Designing a minibinder against an Alicyclobacillus aldolase/adducin family protein

The target is a class II aldolase/adducin family protein from Alicyclobacillus.

Target sequence: MDNIDALCTVLRVLADNGFVYGPGGNASIRLDDKTIAITASGSSFDSLVRDNFVKVNLESGECCVSGAPRPSSETSMHLAIYRTHPKVNVVLHTHPTYCIALSTVSDELPILFPDQAALVGKTKVLRYMLPTTEQFGRSVAMELVKSNVCSLILQNHGLVVTGSTVLQAFYRTQIVEQACKIYLSALSTREKVRELSQEEILEIQNLEAERYRNQMLTQYKRFWTEV

Starting binder sequence: SNSRYFFKRLDKILARMTPEQQIDAEYEVIVLIGELAQRRGLSSQEMRERIRAGELDFDEARQLAGSLRALRRIAGVSAL

Every structure and outcome here comes from prediction rather than measurement.

Q: What does Ile30→Ala, in helix 2, do to the starting binder?

A: Predicted binding is much stronger. The starting design has no reliable placement on the target, whereas this mutant settles with Ala30 against the target's Thr84 and Met142. A methyl group probably fits where the branched isoleucine holds the helix away. This mutant becomes the parent sequence, the design on which new substitutions are made.

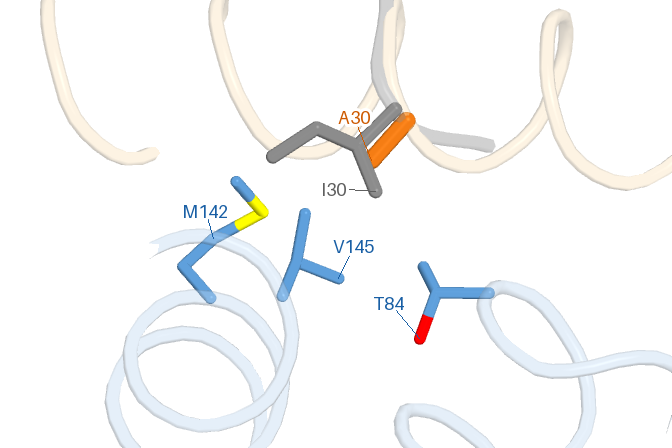
Ile30→Ala, with the old side chain gray, the new one orange, and target residues Thr84, Met142 and Val145 blue. Only one of the repeated predictions is pictured each time, with dashes for its possible hydrogen bonds; the text follows the consensus of the predictions, so the two can differ.

Q: What happens with Tyr27→Glu and Gln38→Lys in helix 2, plus Gly41→Pro in the following loop?

A: The mutant is expected to be a much weaker binder, with no dependable docking. In the parent sequence, Tyr27 lies against the target's Ala80, Thr84, Arg138 and Met142 and hydrogen-bonds to its Arg83. Gln38 rests on target Pro86, and the Gly41 backbone hydrogen-bonds to target Lys87. Glutamate removes the ring and proline restricts the loop, so either could contribute.

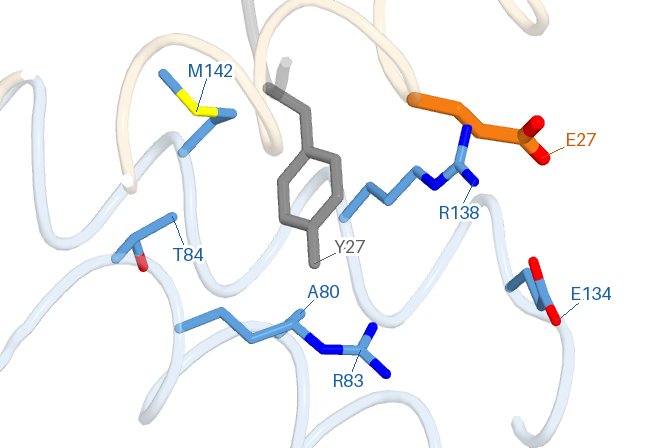
Tyr27→Glu, overlaid on the earlier pose, among target Ala80, Arg83, Thr84, Arg138 and Met142.

Q: And Tyr27→Glu by itself?

A: Predicted binding is again much weaker, and this substitution alone is enough to unsettle the complex. A carboxylate might seem a good partner for the target's Arg83 and Arg138, but the site apparently needs the broad packing surface of tyrosine more than an opposite charge.

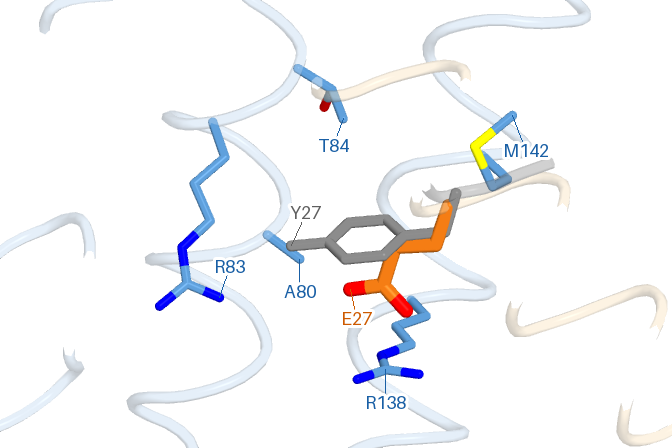
Tyr27→Glu alone, superimposed on the earlier pose near target Arg83, Thr84, Arg138 and Met142.

Q: How does the binder fare with Glu26→Tyr, Gly34→Val, Leu42→Tyr and Gln45→Thr?

A: It is expected to bind much more weakly. Val34 gains packing on target Thr84 and Pro86, while binder Glu20 and Ile23 settle against target Gln135 and Arg138, respectively. However, Glu26's salt bridge to target Lys146 disappears, and neither Tyr42 nor Thr45 keeps a steady contact. The binder's Ala30, Gln38 and Gly41 also lose their respective holds on target Thr84, Pro86 and Lys87, suggesting a shift that costs more than it gains.

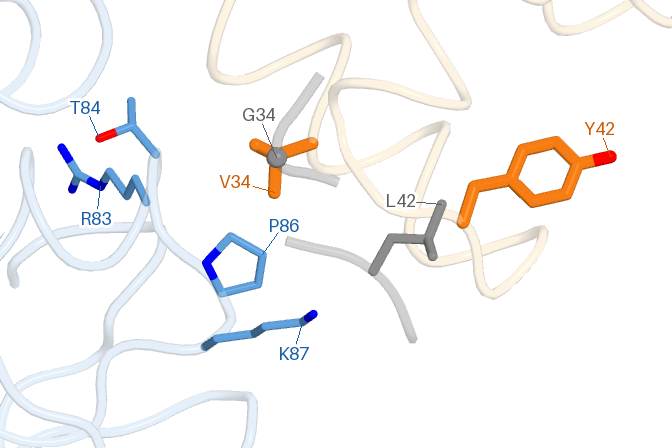
Gly34→Val and Leu42→Tyr beside target Arg83, Thr84, Pro86 and Lys87.

Q: What follows from Ile23→Phe, Tyr27→Asp and Arg48→Tyr?

A: Much weaker binding is predicted, without a clear bound arrangement. In the parent sequence, Ile23 only grazes target Arg138 and Ser139, and Arg48 only grazes target Val145. The likeliest cause is therefore Asp27, which, like glutamate, trades a well-packed ring for a small acid.

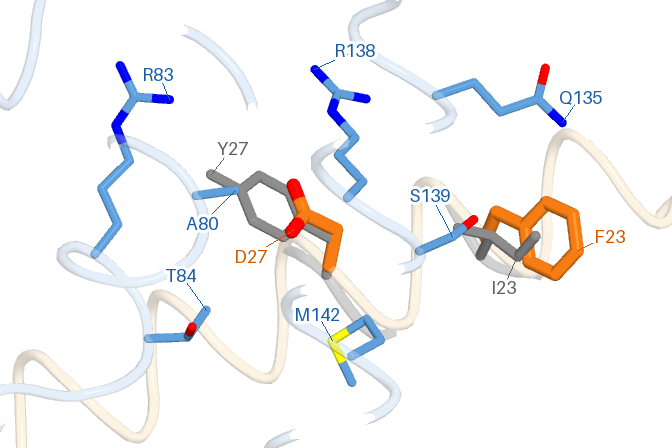
Tyr27→Asp and Ile23→Phe, overlaid on the earlier pose near target Arg83, Gln135, Arg138 and Met142.

Q: Suppose the substitutions are Glu26→Arg, Tyr27→Phe, Leu42→Gln and Ser44→Glu?

A: This is expected to be a much weaker binder, and its position becomes uncertain. Phenylalanine keeps the ring but lacks the hydroxyl for hydrogen bonding to target Arg83. Arg26 puts a positive charge where target Lys146 had a negative partner. Both are plausible liabilities, though their effects cannot be separated here.

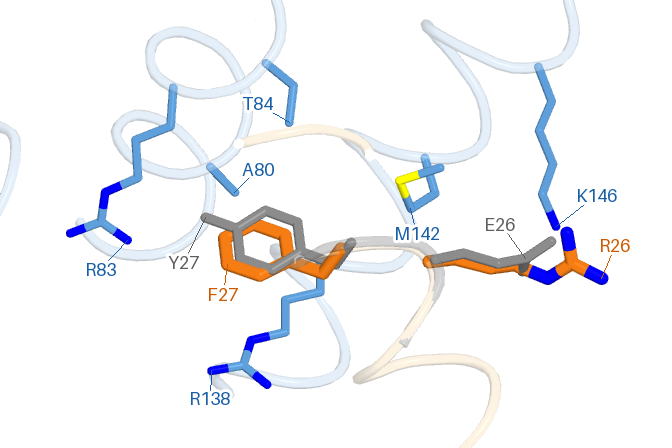
Tyr27→Phe and Glu26→Arg, placed on the earlier pose with target Arg83, Met142 and Lys146.

Q: What about Tyr27→Met, with Ser44→Asn and Arg48→Lys in helix 3?

A: Predicted binding is much weaker, and no convincing complex forms. Binder positions 44 and 48 have only light contacts to lose, which points toward position 27. Methionine is hydrophobic, but offers neither a flat ring nor a hydroxyl.

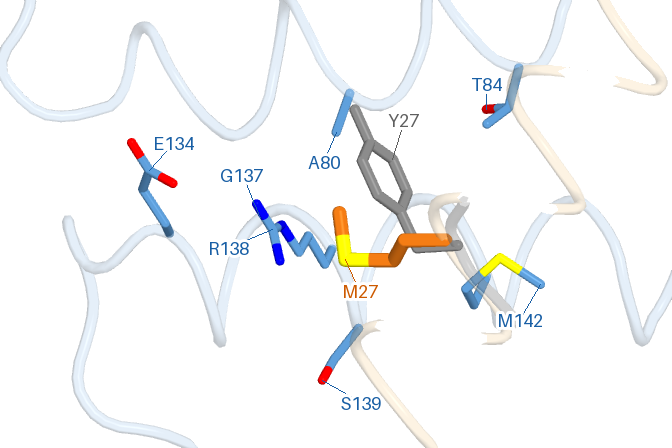
Tyr27→Met, superimposed on the earlier pose among target Ala80, Thr84, Arg138 and Met142.

Q: How do Ile13→Val, Thr18→Asp, Ile23→Glu and Gln63→Glu play out?

A: The mutant is expected to bind much more weakly and has no settled placement. Of the replaced residues, only Ile23 reaches the target, and lightly, so the contacts explain little. Three added negative charges or altered packing within the binder might be responsible.

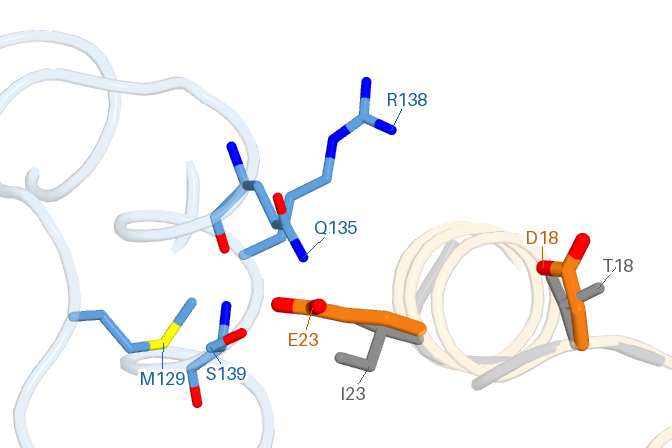
Ile23→Glu and Thr18→Asp, overlaid on the earlier pose near target Met129, Gln135, Arg138 and Ser139.

Q: What comes of Tyr27→Phe, Gly34→Arg, Gln38→Arg and Leu42→Met?

A: Binding is predicted to be much weaker, with the docking in doubt. Position 27 again loses its hydroxyl. In addition, Gly34 sits close to target Arg83 and Pro86, where a long, positive arginine could bring both crowding and repulsion.

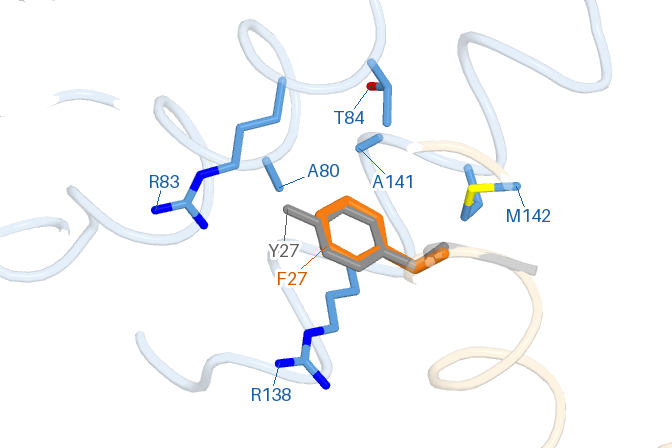
Tyr27→Phe among target Ala80, Arg83, Thr84, Arg138 and Met142.

Q: What if the loop and helix 3 take Leu42→Trp, Ser43→Ile, Ser44→Ala and Arg48→Lys?

A: A much weaker binder is expected, with no trustworthy bound position. The original residues only brush the target's Thr84, Pro86, Lys87 and Val145, so their contacts hardly account for the loss. Bulkier loop residues may disturb the neighboring backbone hydrogen bond from binder Gly41 to target Lys87.

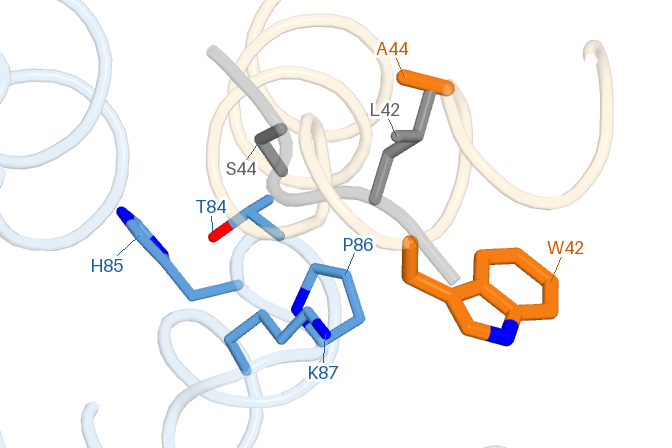
Leu42→Trp and Ser44→Ala, placed on the earlier pose beside target Thr84, His85, Pro86 and Lys87.

Q: How does helix 2 respond to Asp24→Asn, Glu28→Asp and Gln38→Lys?

A: Predicted binding is stronger. Position 24 exchanges a salt bridge with target Arg138 for a hydrogen bond, and position 28 has no steady contact either way. Lys38 only skims target Asp33 and Pro86, whereas glutamine packed against that proline. These contacts do not readily explain the gain. All three substitutions join Ala30 in the parent sequence.

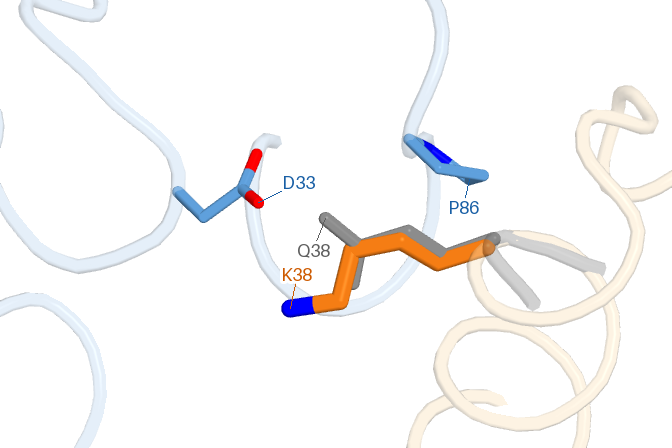
Gln38→Lys beside target Asp33 and Pro86.

Q: What do Ile23→Asp, Ser44→Val and Gln45→Ser do to this parent sequence?

A: They make predicted binding weaker. Ile23 now packs against target Gln135 and Arg138, and aspartate keeps neither contact. The shorter Ser45 scarcely reaches target Asn148, while Val44 stays peripheral. Binder Lys38 gains packing on target Pro86, but binder Tyr27 slips off target Met142. The lost packing probably outweighs that gain.

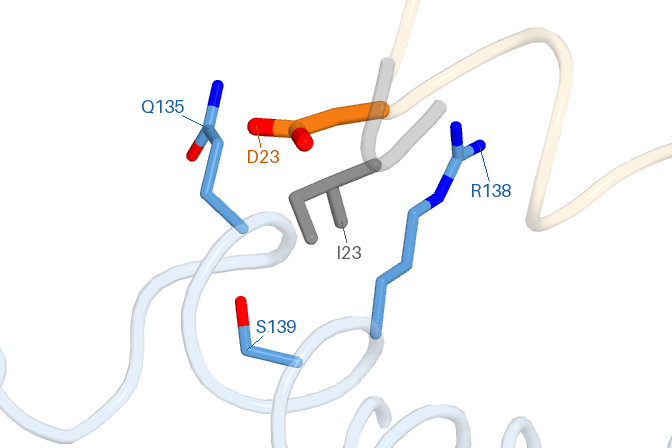
Ile23→Asp near target Gln135, Arg138 and Ser139.

Q: Where do Asn24→Tyr, Glu26→Arg, Tyr27→Trp and Leu42→Glu lead?

A: The mutant is expected to be a much weaker binder and cannot be placed reliably. The binder's polar partners for target Arg138, Lys146 and Arg83 are all replaced at once. Tryptophan is aromatic, but its larger ring may not fit the space that tyrosine fills.

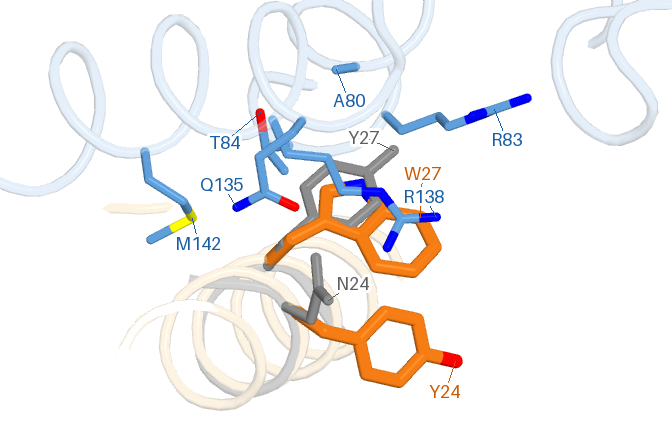
Tyr27→Trp and Asn24→Tyr, overlaid on the earlier pose near target Arg83, Gln135, Arg138 and Met142.

Q: What is the effect of Glu20→Lys, Glu26→Leu and Arg48→Trp?

A: Predicted binding is much weaker. The new side chains do pack, against target Gln135, Met142 and Val145 respectively, and binder Asn24 gains a hydrogen bond to target Gln135. Yet the salt bridge to target Lys146 is gone, and binder Val31 leaves target Arg83. Hydrophobic contact at position 26 may be a poor exchange for the charge pair.

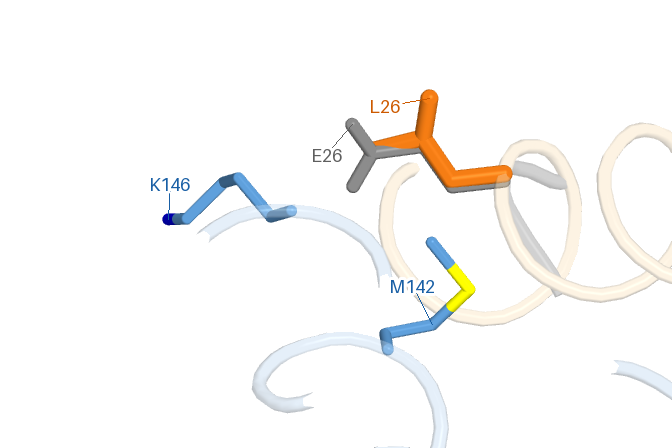
Glu26→Leu beside target Met142 and Lys146.

Q: How about Lys12→Ala, Gly34→Ala, Leu36→Phe and Ser44→Gly?

A: This mutant is expected to be a stronger binder. Ala34 nestles against target Thr84 and Pro86, where glycine made only glancing contact with the surface, and binder Glu20 gains packing on target Gln135. Gly44 just grazes target Pro86, and positions 12 and 36 have no steady target contact. The methyl group at 34 is the most direct explanation, though it is not tested alone. All four substitutions enter the parent sequence.

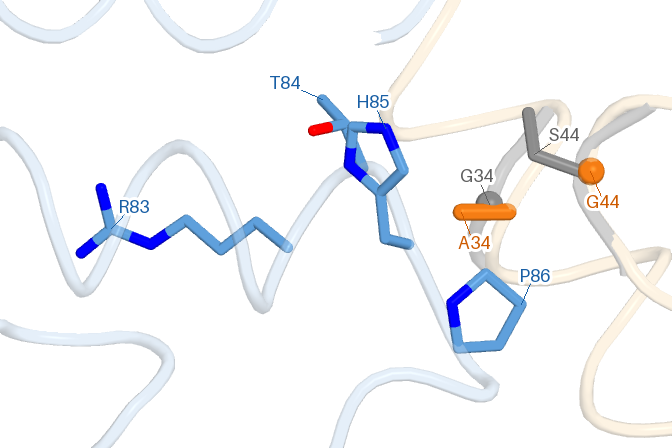
Gly34→Ala and Ser44→Gly near target Arg83, Thr84, His85 and Pro86.

Q: What does the charge reversal Glu35→Arg do in helix 2?

A: Predicted binding is about the same. Glu35 has no steady partner on the target, Arg35 only brushes target Glu59, and binder Lys38 gains packing on target Pro86. The opposite charges probably meet too loosely to matter, and the parent sequence keeps Glu35.

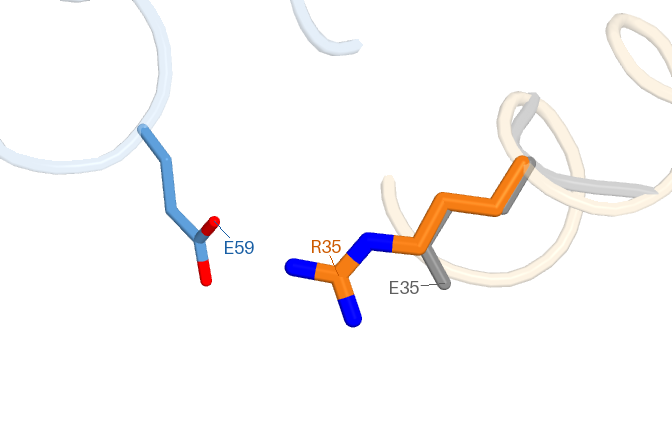
Glu35→Arg near target Glu59.

Q: What results from Ile23→Glu, Asn24→Trp, Tyr27→Phe and Leu42→Met?

A: Much weaker binding is predicted, and the complex is no longer well defined. Binder Ile23, Asn24 and Tyr27 all engage target Arg138, by packing or hydrogen bonding. Changing them together probably disrupts that cluster, besides removing the tyrosine hydroxyl.

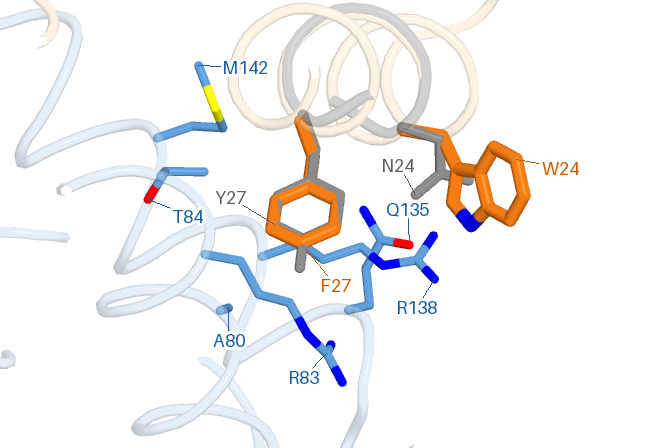
Tyr27→Phe and Asn24→Trp, superimposed on the earlier pose near target Arg83, Gln135, Arg138 and Met142.

Q: What happens with Tyr27→Ile, Ala37→Ser and Lys38→Leu?

A: The mutant is expected to be a much weaker binder, lacking any dependable placement. Binder Ala37 and Lys38 sit lightly at the edge of the site, near target Pro86. The larger loss is probably at 27, where short, branched isoleucine cannot reproduce tyrosine's reach or hydrogen bond.

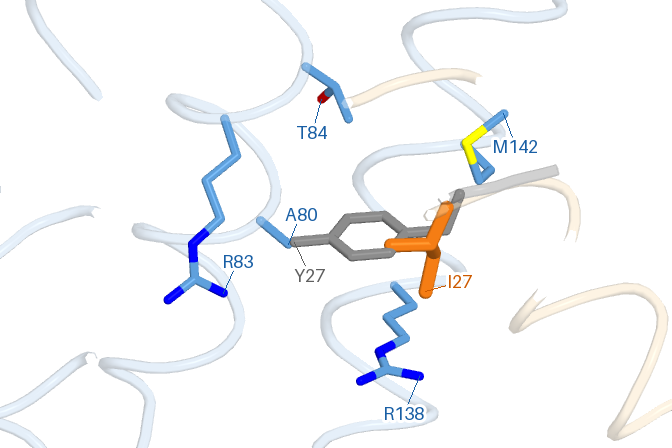
Tyr27→Ile, overlaid on the earlier pose among target Ala80, Arg83, Thr84, Arg138 and Met142.

The best design overall carries Lys12→Ala, Asp24→Asn, Glu28→Asp, Ile30→Ala, Gly34→Ala, Leu36→Phe, Gln38→Lys and Ser44→Gly. Its interface is modelled with confidence, and its predicted binding is much stronger than that of the starting design.

Final binder sequence: SNSRYFFKRLDAILARMTPEQQINAEYDVAVLIAEFAKRRGLSGQEMRERIRAGELDFDEARQLAGSLRALRRIAGVSAL

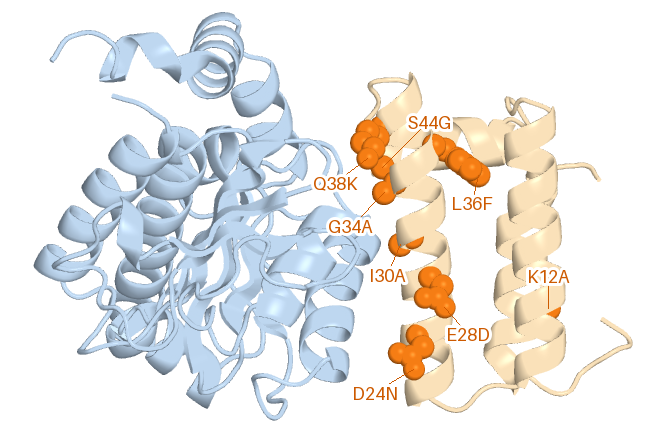
The whole final complex, with the target pale blue, the binder pale orange, and side chains that differ from the start as orange spheres.

The predictions favor a binder that lays helix 2 closely across the target's Thr84 and Met142. At its center is Tyr27, supplying a ring for packing and a hydrogen bond to target Arg83. Small side chains suit the same face: alanine at 30, supported by a single substitution, and probably alanine at 34. Between them, binder Val31 rests on target Arg83.

Around this core, the favored design pairs an acidic Glu26 with target Lys146, meets target Arg138 with a hydrophobic Ile23 and a hydrogen-bonding Asn24, and packs Glu20 against target Gln135. Beyond the helix, the Gly41 backbone hydrogen-bonds to target Lys87, while the long, polar Gln45 reaches the target's Val145 backbone and Asn148.

The predictions argue most clearly against isoleucine at binder position 30 and glutamate at 27. Every other replacement tried at Tyr27, even an aromatic one, also accompanies weaker predicted binding, as do acids at 23, loss of the acid at 26, residues larger than alanine at 34, and changes to the loop at 41 to 43. Those occur only in combined mutants, so they are cautions rather than established individual effects.